Interviewer: The target is a sigma factor-like helix-turn-helix DNA-binding protein from Eubacterium.

Target sequence: MSEFDRNENVISMRGELAIVKEEIERLRNLEDRLRYHERGIPYTNIEEKRKIQNQIRETGNYREEQEKTAFLLEKSLKVIMAAIPQLSGIEKKVFYLQRYSGKSLLEISEDLGYDYGYIRRLASQAKKKAEKKRQKQA

Starting binder sequence: SEEERDEEIALFGETLVPKALEAGVDDDDLEELIDALAFYVRTVVAFRRRRYRDSTDDDDRRRRRR

In silico complex, binder last:
Amino acid sequence: MSEFDRNENVISMRGELAIVKEEIERLRNLEDRLRYHERGIPYTNIEEKRKIQNQIRETGNYREEQEKTAFLLEKSLKVIMAAIPQLSGIEKKVFYLQRYSGKSLLEISEDLGYDYGYIRRLASQAKKKAEKKRQKQA
Amino acid sequence: SEEERDEEIALFGETLVPKALEAGVDDDDLEELIDALAFYVRTVVAFRRRRYRDSTDDDDRRRRRR
């Protein structure tokens, strides 16, 4: 466990996924612009042709790496979300739903059918327990 | 290959949690499995981000020297 994992400002897995998806779209757009530019380079300009082709290949390689990262994040979130209902305690469900569902505590309370104030208390209790456990393992 | 490794990493989590549930793990063990999967994935993502930065920096240095 690193110190940044103890900080509430650490980007969530859903936040990481959103960033990676945005990067994929940026890279797709860049690839398209590079291909359009390449079509305008005469075959006799071997040096510029090779340079742009290398740029297209490198951009595509990085986009593919980002796609693999997005796949890993999506599959892992799916597994985590499938595991949460198997927890026996409502407090534990609230803690993990808050961290992995992308939902607010109000939405979680509506989904679970409990009073919002009660869910807020459970979330606070779970957070304190998790911080205490982290400190013992550190 | 790197693609095969990435798929193995993704399937690790998909295998670990169902297998643990079949074995009848308690809540504390299930919490630890969830936390471990999340930590492992975030570590892989952080490593890939660092690797990309290093590769981009190397390319920039080579271009500037030429």
């Amino acid at each position: 466990m690193s110190e940044f994992d103890r900080n509430e400002n650490v980007i969530s897995m859903r936040g990481e996924l959103a960033i990676v998806k945005e990067e994929i779209e940026r890279l797709r757009n860049l690839e398209d612009r590079l291909r359009y530019h390449e079509r305008g380079i005469p075959y006799t300009n071997i040096e510029e042709k090779r340079k742009i082709q290398n740029q297209i290949r490198e951009t595509g390689n990085y986009r593919e790496e980002q796609e693999k990262t997005a796949f890993l994040l999506e599959k892992s979130l799916k597994v985590i979300m499938a595991a949460i209902p198997q927890l026996s305690g409502i407090e534990k469900k609230v803690f993990y739903l808050q961290r992995y569902s992308g939902k607010s505590l109000l939405e979680i309370s509506e989904d679970l059918g409990y009073d919002y104030g009660y869910i807020r208390r459970l979330a606070s209790q779970a957070k304190k327990k998790a911080e205490k456990k982290r400190q013992k393992q550190a | 290959s790197e693609e095969e490794r990435d798929e193995e990493i993704a399937l690790f989590g998909e295998t670990l949690v169902p297998k643990a549930l079949e074995a009848g793990v308690d809540d504390d063990d299930l919490e630890e499995l969830i936390d471990a999967l999340a930590f492992y994935v975030r570590t892989v993502v952080a490593f890939r981000r660092r690797r990309y930065r290093d590769s981009t920096d190397d390319d920039d240095r080579r271009r500037r020297r030429r």

Designer: Every structure and binding outcome here is computed, and none is measured.

Interviewer: The first candidate carries the binder swaps Glu2→Ser/Glu31→Gln/Ile34→Ala/Leu37→Met. Glu2 lies near target Glu65, and Glu31 bonds with target Lys92 and Tyr96. Ile34 rests against target Ile80, Ala83, Tyr96 and Tyr100, and Leu37 against target Val79 and Ile80. Could these swaps tighten the hold?

Designer: No, the predicted hold is far looser, with no reliable placement of the binder. Losing a salt bridge and shrinking a well-packed side chain may both hurt, but no swap is isolated.

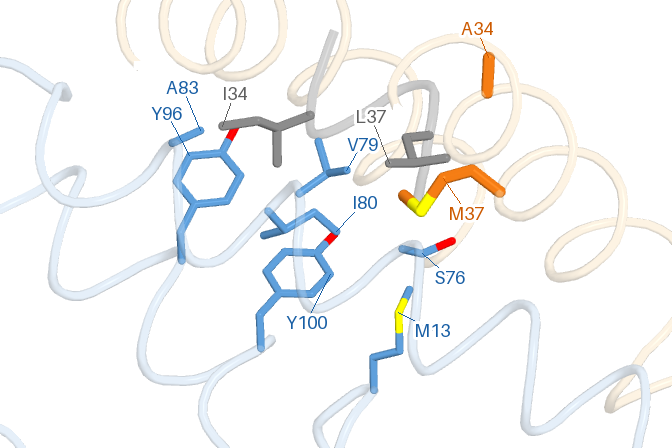
Leu37→Met and Ile34→Ala, with old side chains gray, new ones orange, and target residues including Val79, Ile80 and Tyr96 blue. In every panel, a dashed line is a polar contact in that particular model; the description keeps to bonds found in a majority of the models.

Interviewer: Next is Gly13→Ile/Asp28→Lys/Ile34→Tyr/Val41→Thr. Gly13 grazes target Val79, Asp28 pairs with target Lys92, Ile34 fills that hydrophobic patch, and Val41 meets target Met13, Leu72 and Ser76. Would this be preferred over the reference, our best design so far?

Designer: No, the reference, still the starting design, is predicted to bind far better. No dependable arrangement emerges. Lysine may repel target Lys92 and tyrosine may crowd the patch, though any of these swaps could contribute.

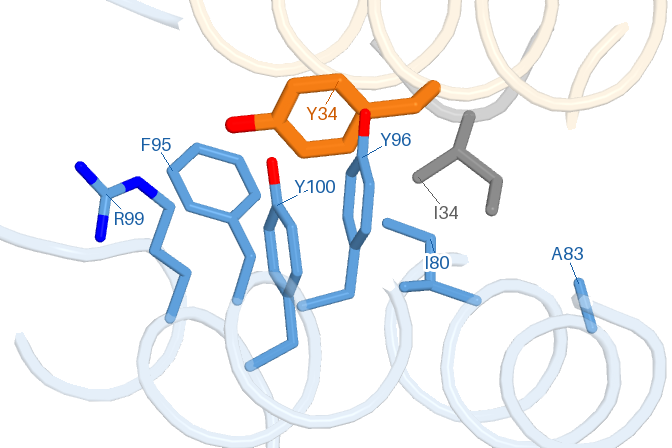
Ile34→Tyr laid onto the earlier design's pose, beside target Ile80, Ala83, Tyr96 and Tyr100.

Interviewer: Consider Glu14→Gln/Arg48→Ile/Tyr52→Gln/Arg61→Pro. Glu14 forms a salt bridge with target Lys75 and touches Val79; Arg48 skims target Lys68, Thr69 and Leu72. Tyr52 leans on target Tyr62, while Arg61 has no lasting contact. Is binding unchanged?

Designer: No, predicted binding goes down. Gln14 loses its contacts, Ile48 only grazes target Thr69, and Gln52 keeps target Tyr62 while hydrogen-bonding to Gln66. The lost salt bridge, the missing aromatic ring or proline's strain on a helix could each be responsible.

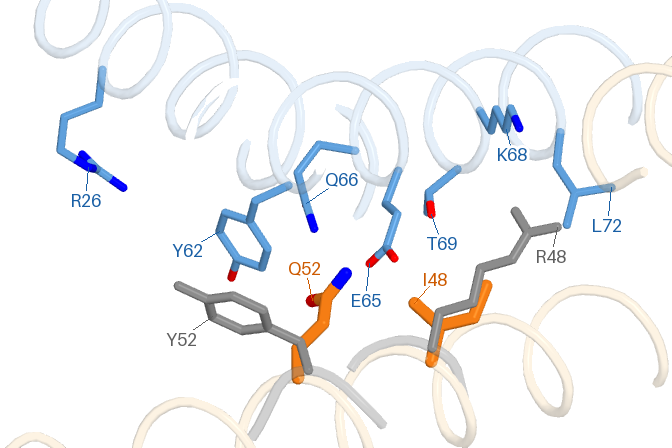
Tyr52→Gln and Arg48→Ile near target Tyr62, Gln66 and Thr69.

Interviewer: In Leu21→Tyr/Arg49→Lys, the original leucine touches target Gln86 and the arginine pairs with target Glu16. Could this give a firmer grip?

Designer: No, the modelled grip is looser. Tyr21 still touches target Gln86 and adds a hydrogen bond to its backbone, and Lys49 keeps the salt bridge. The contacts don't explain the loss.

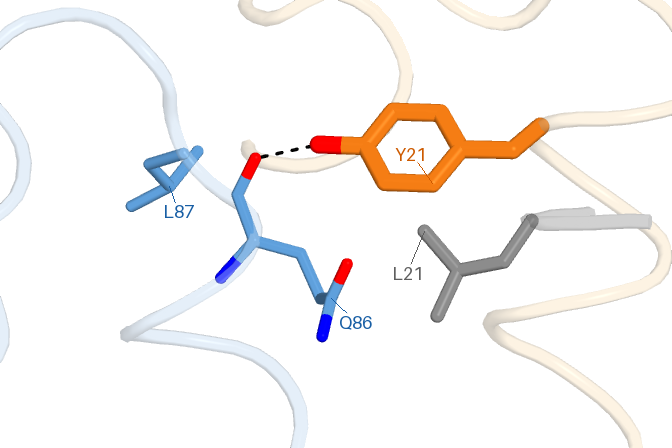
Leu21→Tyr beside target Gln86 and Leu87.

Interviewer: What about Glu31→Trp/Arg42→His? Glu31 bonds with target Lys92 and Tyr96, while Arg42 lies against target Ile11 and Met13, hydrogen-bonding to the former's backbone. Would this candidate be favored?

Designer: No, the reference is expected to bind better. Trp31 meets target Phe95 and still bonds to Tyr96, but the salt bridge is gone. His42 merely brushes target Glu16. Aromatic packing may be a poor substitute for the charge pair, though the two swaps aren't separated.

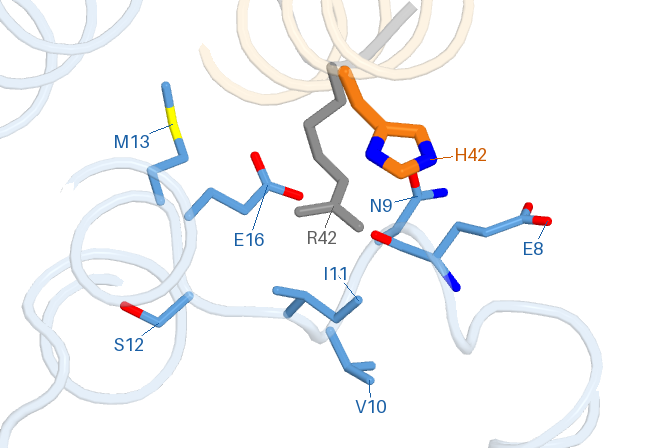
Arg42→His near target Ile11, Met13 and Glu16.

Interviewer: Glu31→Arg/Ala38→Leu changes that same glutamate and an alanine resting on target Tyr100. Does it leave binding as it is?

Designer: No, computed binding falls sharply, and there is no trustworthy pose to inspect. Arginine puts a positive charge by target Lys92, so repulsion is plausible. The larger leucine may also fit poorly.

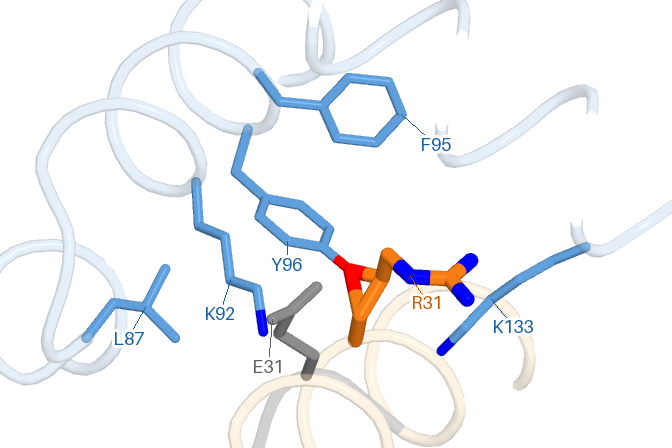
Glu31→Arg with target Leu87, Lys92, Phe95 and Tyr96.

Interviewer: Arg49→Gly removes the side chain that pairs with target Glu16. Could it tighten the hold?

Designer: No, the predicted hold stays similar. Gly49 makes no lasting contact, so this salt bridge appears dispensable. An exposed charge pair often gains little over leaving both charges in water.

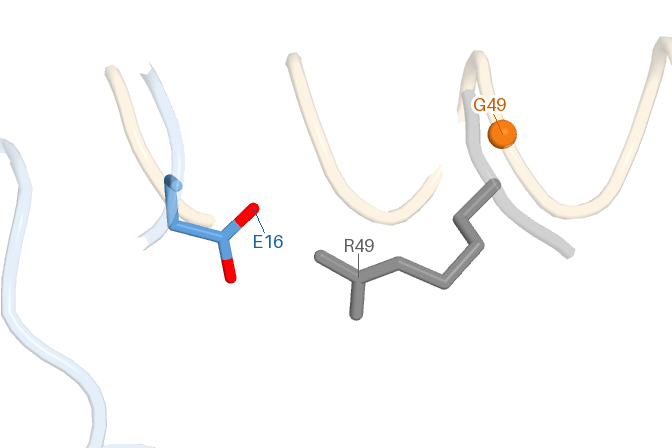
Arg49→Gly opposite target Glu16.

Interviewer: Leu21→Ile reshapes the first-helix residue touching target Gln86. Would it be preferred over the reference?

Designer: Yes, it is predicted to bind better, and it becomes the reference. Ile21 keeps target Gln86 and also reaches Ala83. Branching nearer the backbone may suit this surface, although binder Asp27 shifts too, trading its salt bridge with target Lys92 for a bond to the target's Gly89 backbone.

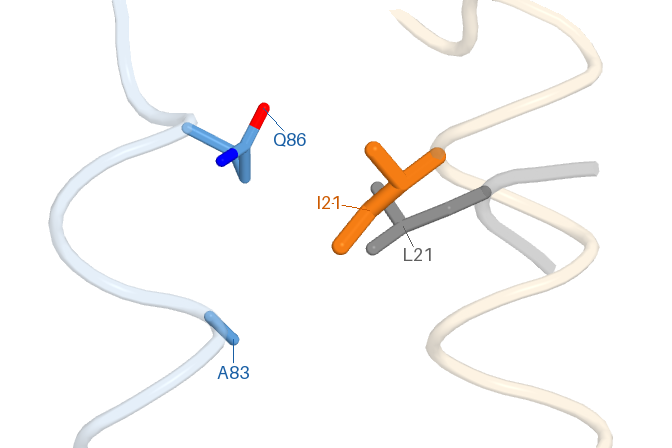
Leu21→Ile beside target Ala83 and Gln86.

Interviewer: Gly13→Leu adds a side chain where the binder only grazes target Val79. Is binding unaffected?

Designer: No, modelled binding drops. Leu13 reaches target Ser76, but Ile21 loses target Ala83 and Tyr52 loses target Glu23. The added bulk may nudge the helices away from contacts elsewhere.

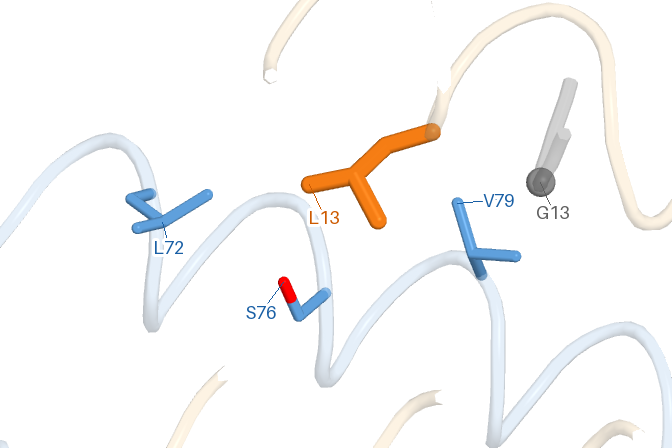
Gly13→Leu near target Leu72, Ser76 and Val79.

Interviewer: Take Ile21→Val/Asp35→Glu/Val44→Ile/Ser55→Asn. Ile21 touches target Ala83 and Gln86, Asp35 hydrogen-bonds to target Tyr96, Val44 meets target Leu72, and Ser55 meets target Tyr62. Could these strengthen the grip?

Designer: No, the expected grip is much the same, so the reference stays. Glu35 and Ile44 preserve their predecessors' contacts, while Val21 and Asn55 touch only lightly. New packing elsewhere, including binder Val17 against target Ala83, may compensate.

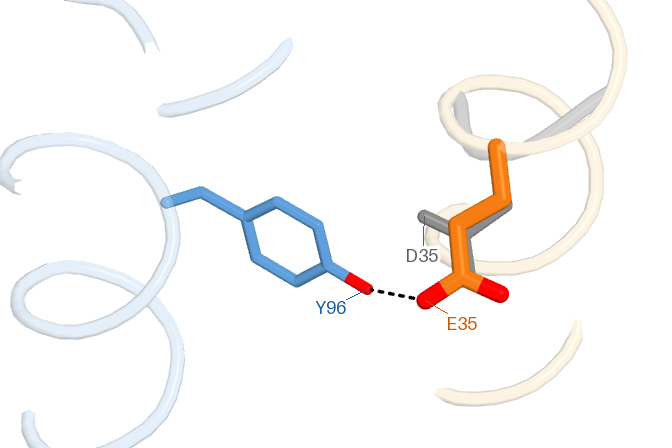
Asp35→Glu beside target Tyr96.

Interviewer: Now Ala10→Val/Arg42→Gly. Binder Ala10 has no stable contact. In this reference, Arg42 lies against the target's Val10 and Met13, close to its Arg99. Would this candidate engage the target better?

Designer: Yes, it binds better in the prediction, and both swaps carry forward. Binder Val10 now rests on target Lys75, while Gly42 has no steady partner. The gain could come from the added packing, from relieving repulsion with target Arg99, or from both.

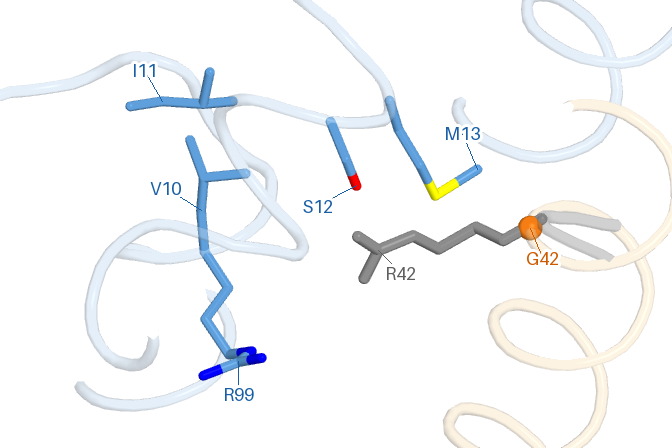
Arg42→Gly near target Val10, Met13 and Arg99.

Interviewer: In Glu14→Gln/Val17→Ile/Pro18→Glu/Ile34→Met, Glu14 starts out paired with target Lys75, and Val17 touches target Val79. Pro18 has no regular partner, and Ile34 sits against target Ile80, Ala83 and Tyr96. Does binding stay the same?

Designer: No, predicted binding goes up, making this the reference. Gln14 lies against target Val79, Ile17 skims target Val79 and Ala83, and Glu18 makes no lasting contact. Met34 keeps the isoleucine's partners. Flexible methionine may fit them better, or removing proline may steady the first helix, but no single swap can take the credit.

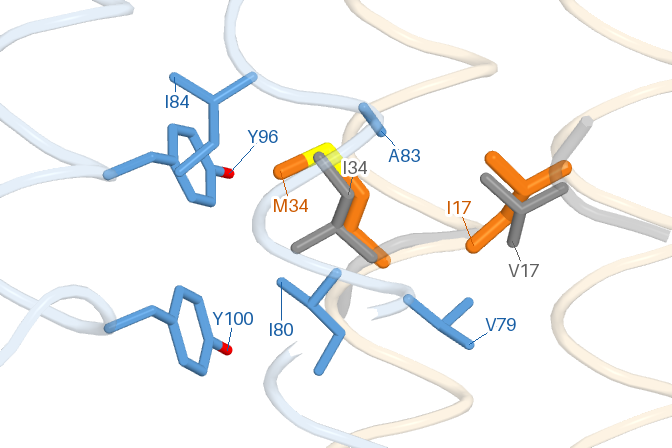
Ile34→Met and Val17→Ile with target Val79, Ile80, Ala83 and Tyr96.

Interviewer: Ala38→His enlarges the second-helix residue on target Tyr100. Could that give a tighter hold?

Designer: No, the computed hold is similar, and alanine stays. His38 touches target Met13 and Tyr100, hydrogen-bonding to that tyrosine and the target's Ile11 backbone. Meanwhile binder Glu3, Asp6 and Val10 lose their packing, so rearrangement along the first helix may offset the new bonds.

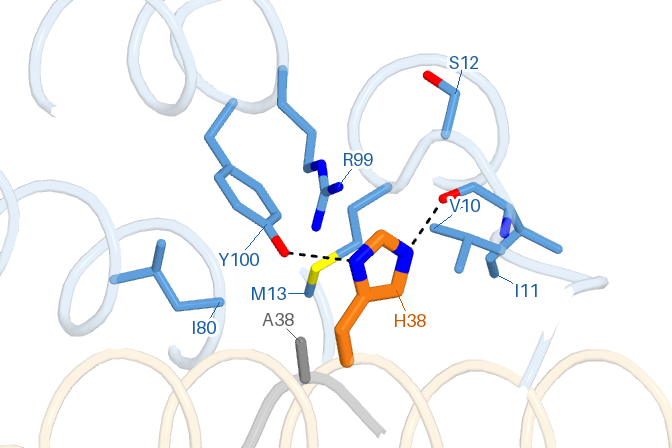
Ala38→His among target Ile11, Met13 and Tyr100.

Interviewer: Ile21→Leu restores the starting residue where isoleucine meets target Ala83 and Gln86. Would it be preferred?

Designer: No, neither is predicted to bind better, so isoleucine remains. Leu21 touches only target Gln86, while binder Leu30 moves from target Ala83 to Leu87. Isoleucine's earlier advantage seems to depend on the surrounding sequence.

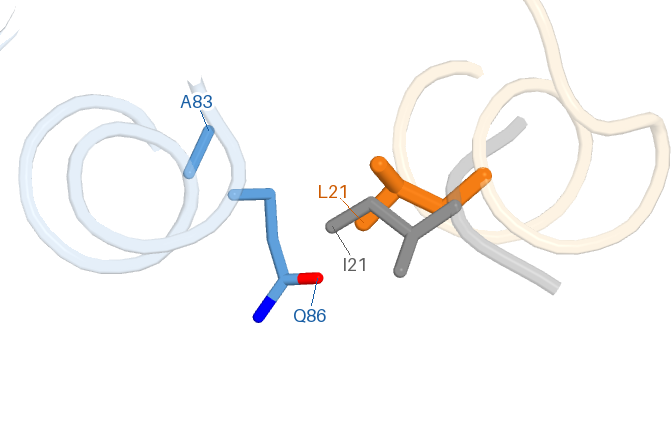
Ile21→Leu beside target Ala83 and Gln86.

Interviewer: Glu31→Met replaces a residue that touches target Leu87, pairs with target Lys92 and hydrogen-bonds to target Tyr96. Does it leave binding unchanged?

Designer: No, expected binding goes down. Met31 still lies against target Leu87 and Tyr96 but makes neither polar interaction, and binder Asp35 also loses its bond to that tyrosine. This lone swap suggests that the carboxylate matters, consistent with the losses in candidates carrying glutamine, tryptophan or arginine here.

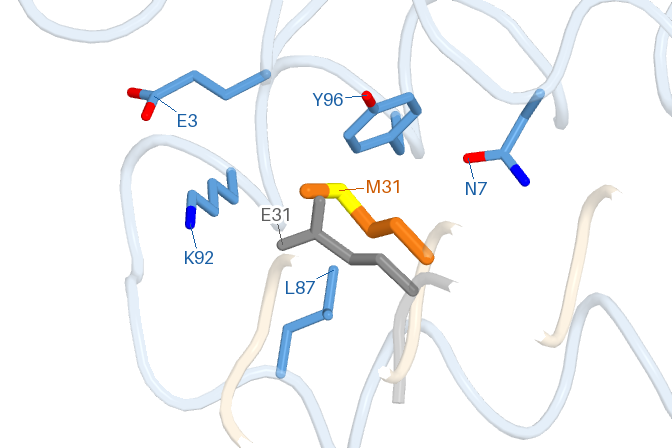
Glu31→Met with target Leu87, Lys92 and Tyr96.

Interviewer: With Ala38→His/Tyr52→Gln, the alanine starts on target Tyr100. Tyr52 lies against target Glu23, Tyr62 and Gln66, hydrogen-bonding to the glutamate. Could the pair improve the hold?

Designer: No, the modelled hold is far looser. The binder shifts, and neither new residue keeps a stable contact. Since Ala38→His alone makes little difference, losing Tyr52 is the likely cause, at least alongside histidine. Its ring may anchor this stretch of the second helix.

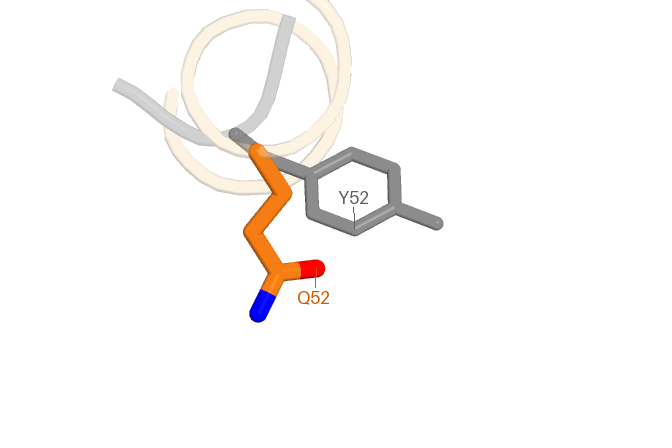
Tyr52→Gln with the old binder laid onto the new pose, and no target residue close enough to be drawn.

Interviewer: Arg66→Gln alters the binder's C-terminal residue, which has no steady partner. Would it be favored over the reference?

Designer: No, predicted binding is about equal, and arginine stays. Binder Gln66 only brushes target Lys51, probably too peripheral a contact to matter.

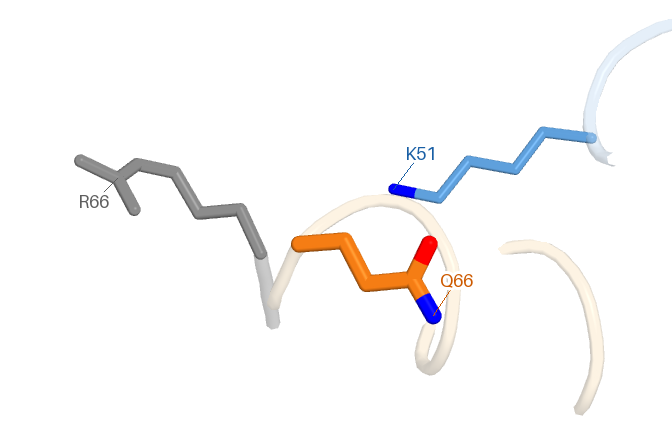
Arg66→Gln near target Lys51.

Interviewer: Which design comes out best overall?

Designer: The one carrying Ala10→Val/Glu14→Gln/Val17→Ile/Pro18→Glu/Leu21→Ile/Ile34→Met/Arg42→Gly. It is predicted to bind far better than the start, with a confidently modelled interface.

Its sequence is: SEEERDEEIVLFGQTLIEKAIEAGVDDDDLEELMDALAFYVGTVVAFRRRRYRDSTDDDDRRRRRR

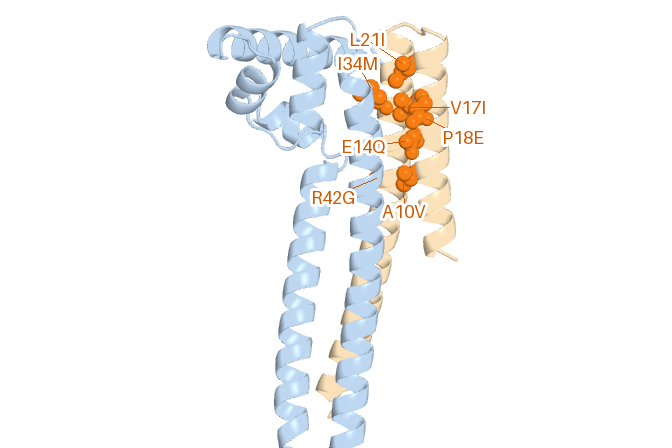
The whole final complex, with the target pale blue, the binder pale orange, and side chains that differ from the start as orange spheres.

Interviewer: What does this target want from a binder?

Designer: The predictions favor a hydrophobic face on the binder's second helix. Position 34 suits methionine or isoleucine against target Ile80, Ala83 and Tyr96, and binder Leu37, Val41, Val44 and Val45 extend that face. At one end, they favor Glu31 for bonding with target Lys92 and Tyr96, accompanied by the binder's acidic Asp27, Asp28 and Asp35. At the other, they favor Tyr52 against target Glu23 and Tyr62.

On the first helix, they favor an aliphatic residue at 21 and glycine at 13. Valine at 10 with glycine at 42 is favored as a pair, as is the combined change at 14, 17, 18 and 34. Binder positions 49 and 66 appear tolerant.

They argue against removing or reversing the charge at 31, adding bulk at 13, or putting glutamine at 52. Alanine and tyrosine at 34 also look risky, though both appear only alongside other swaps.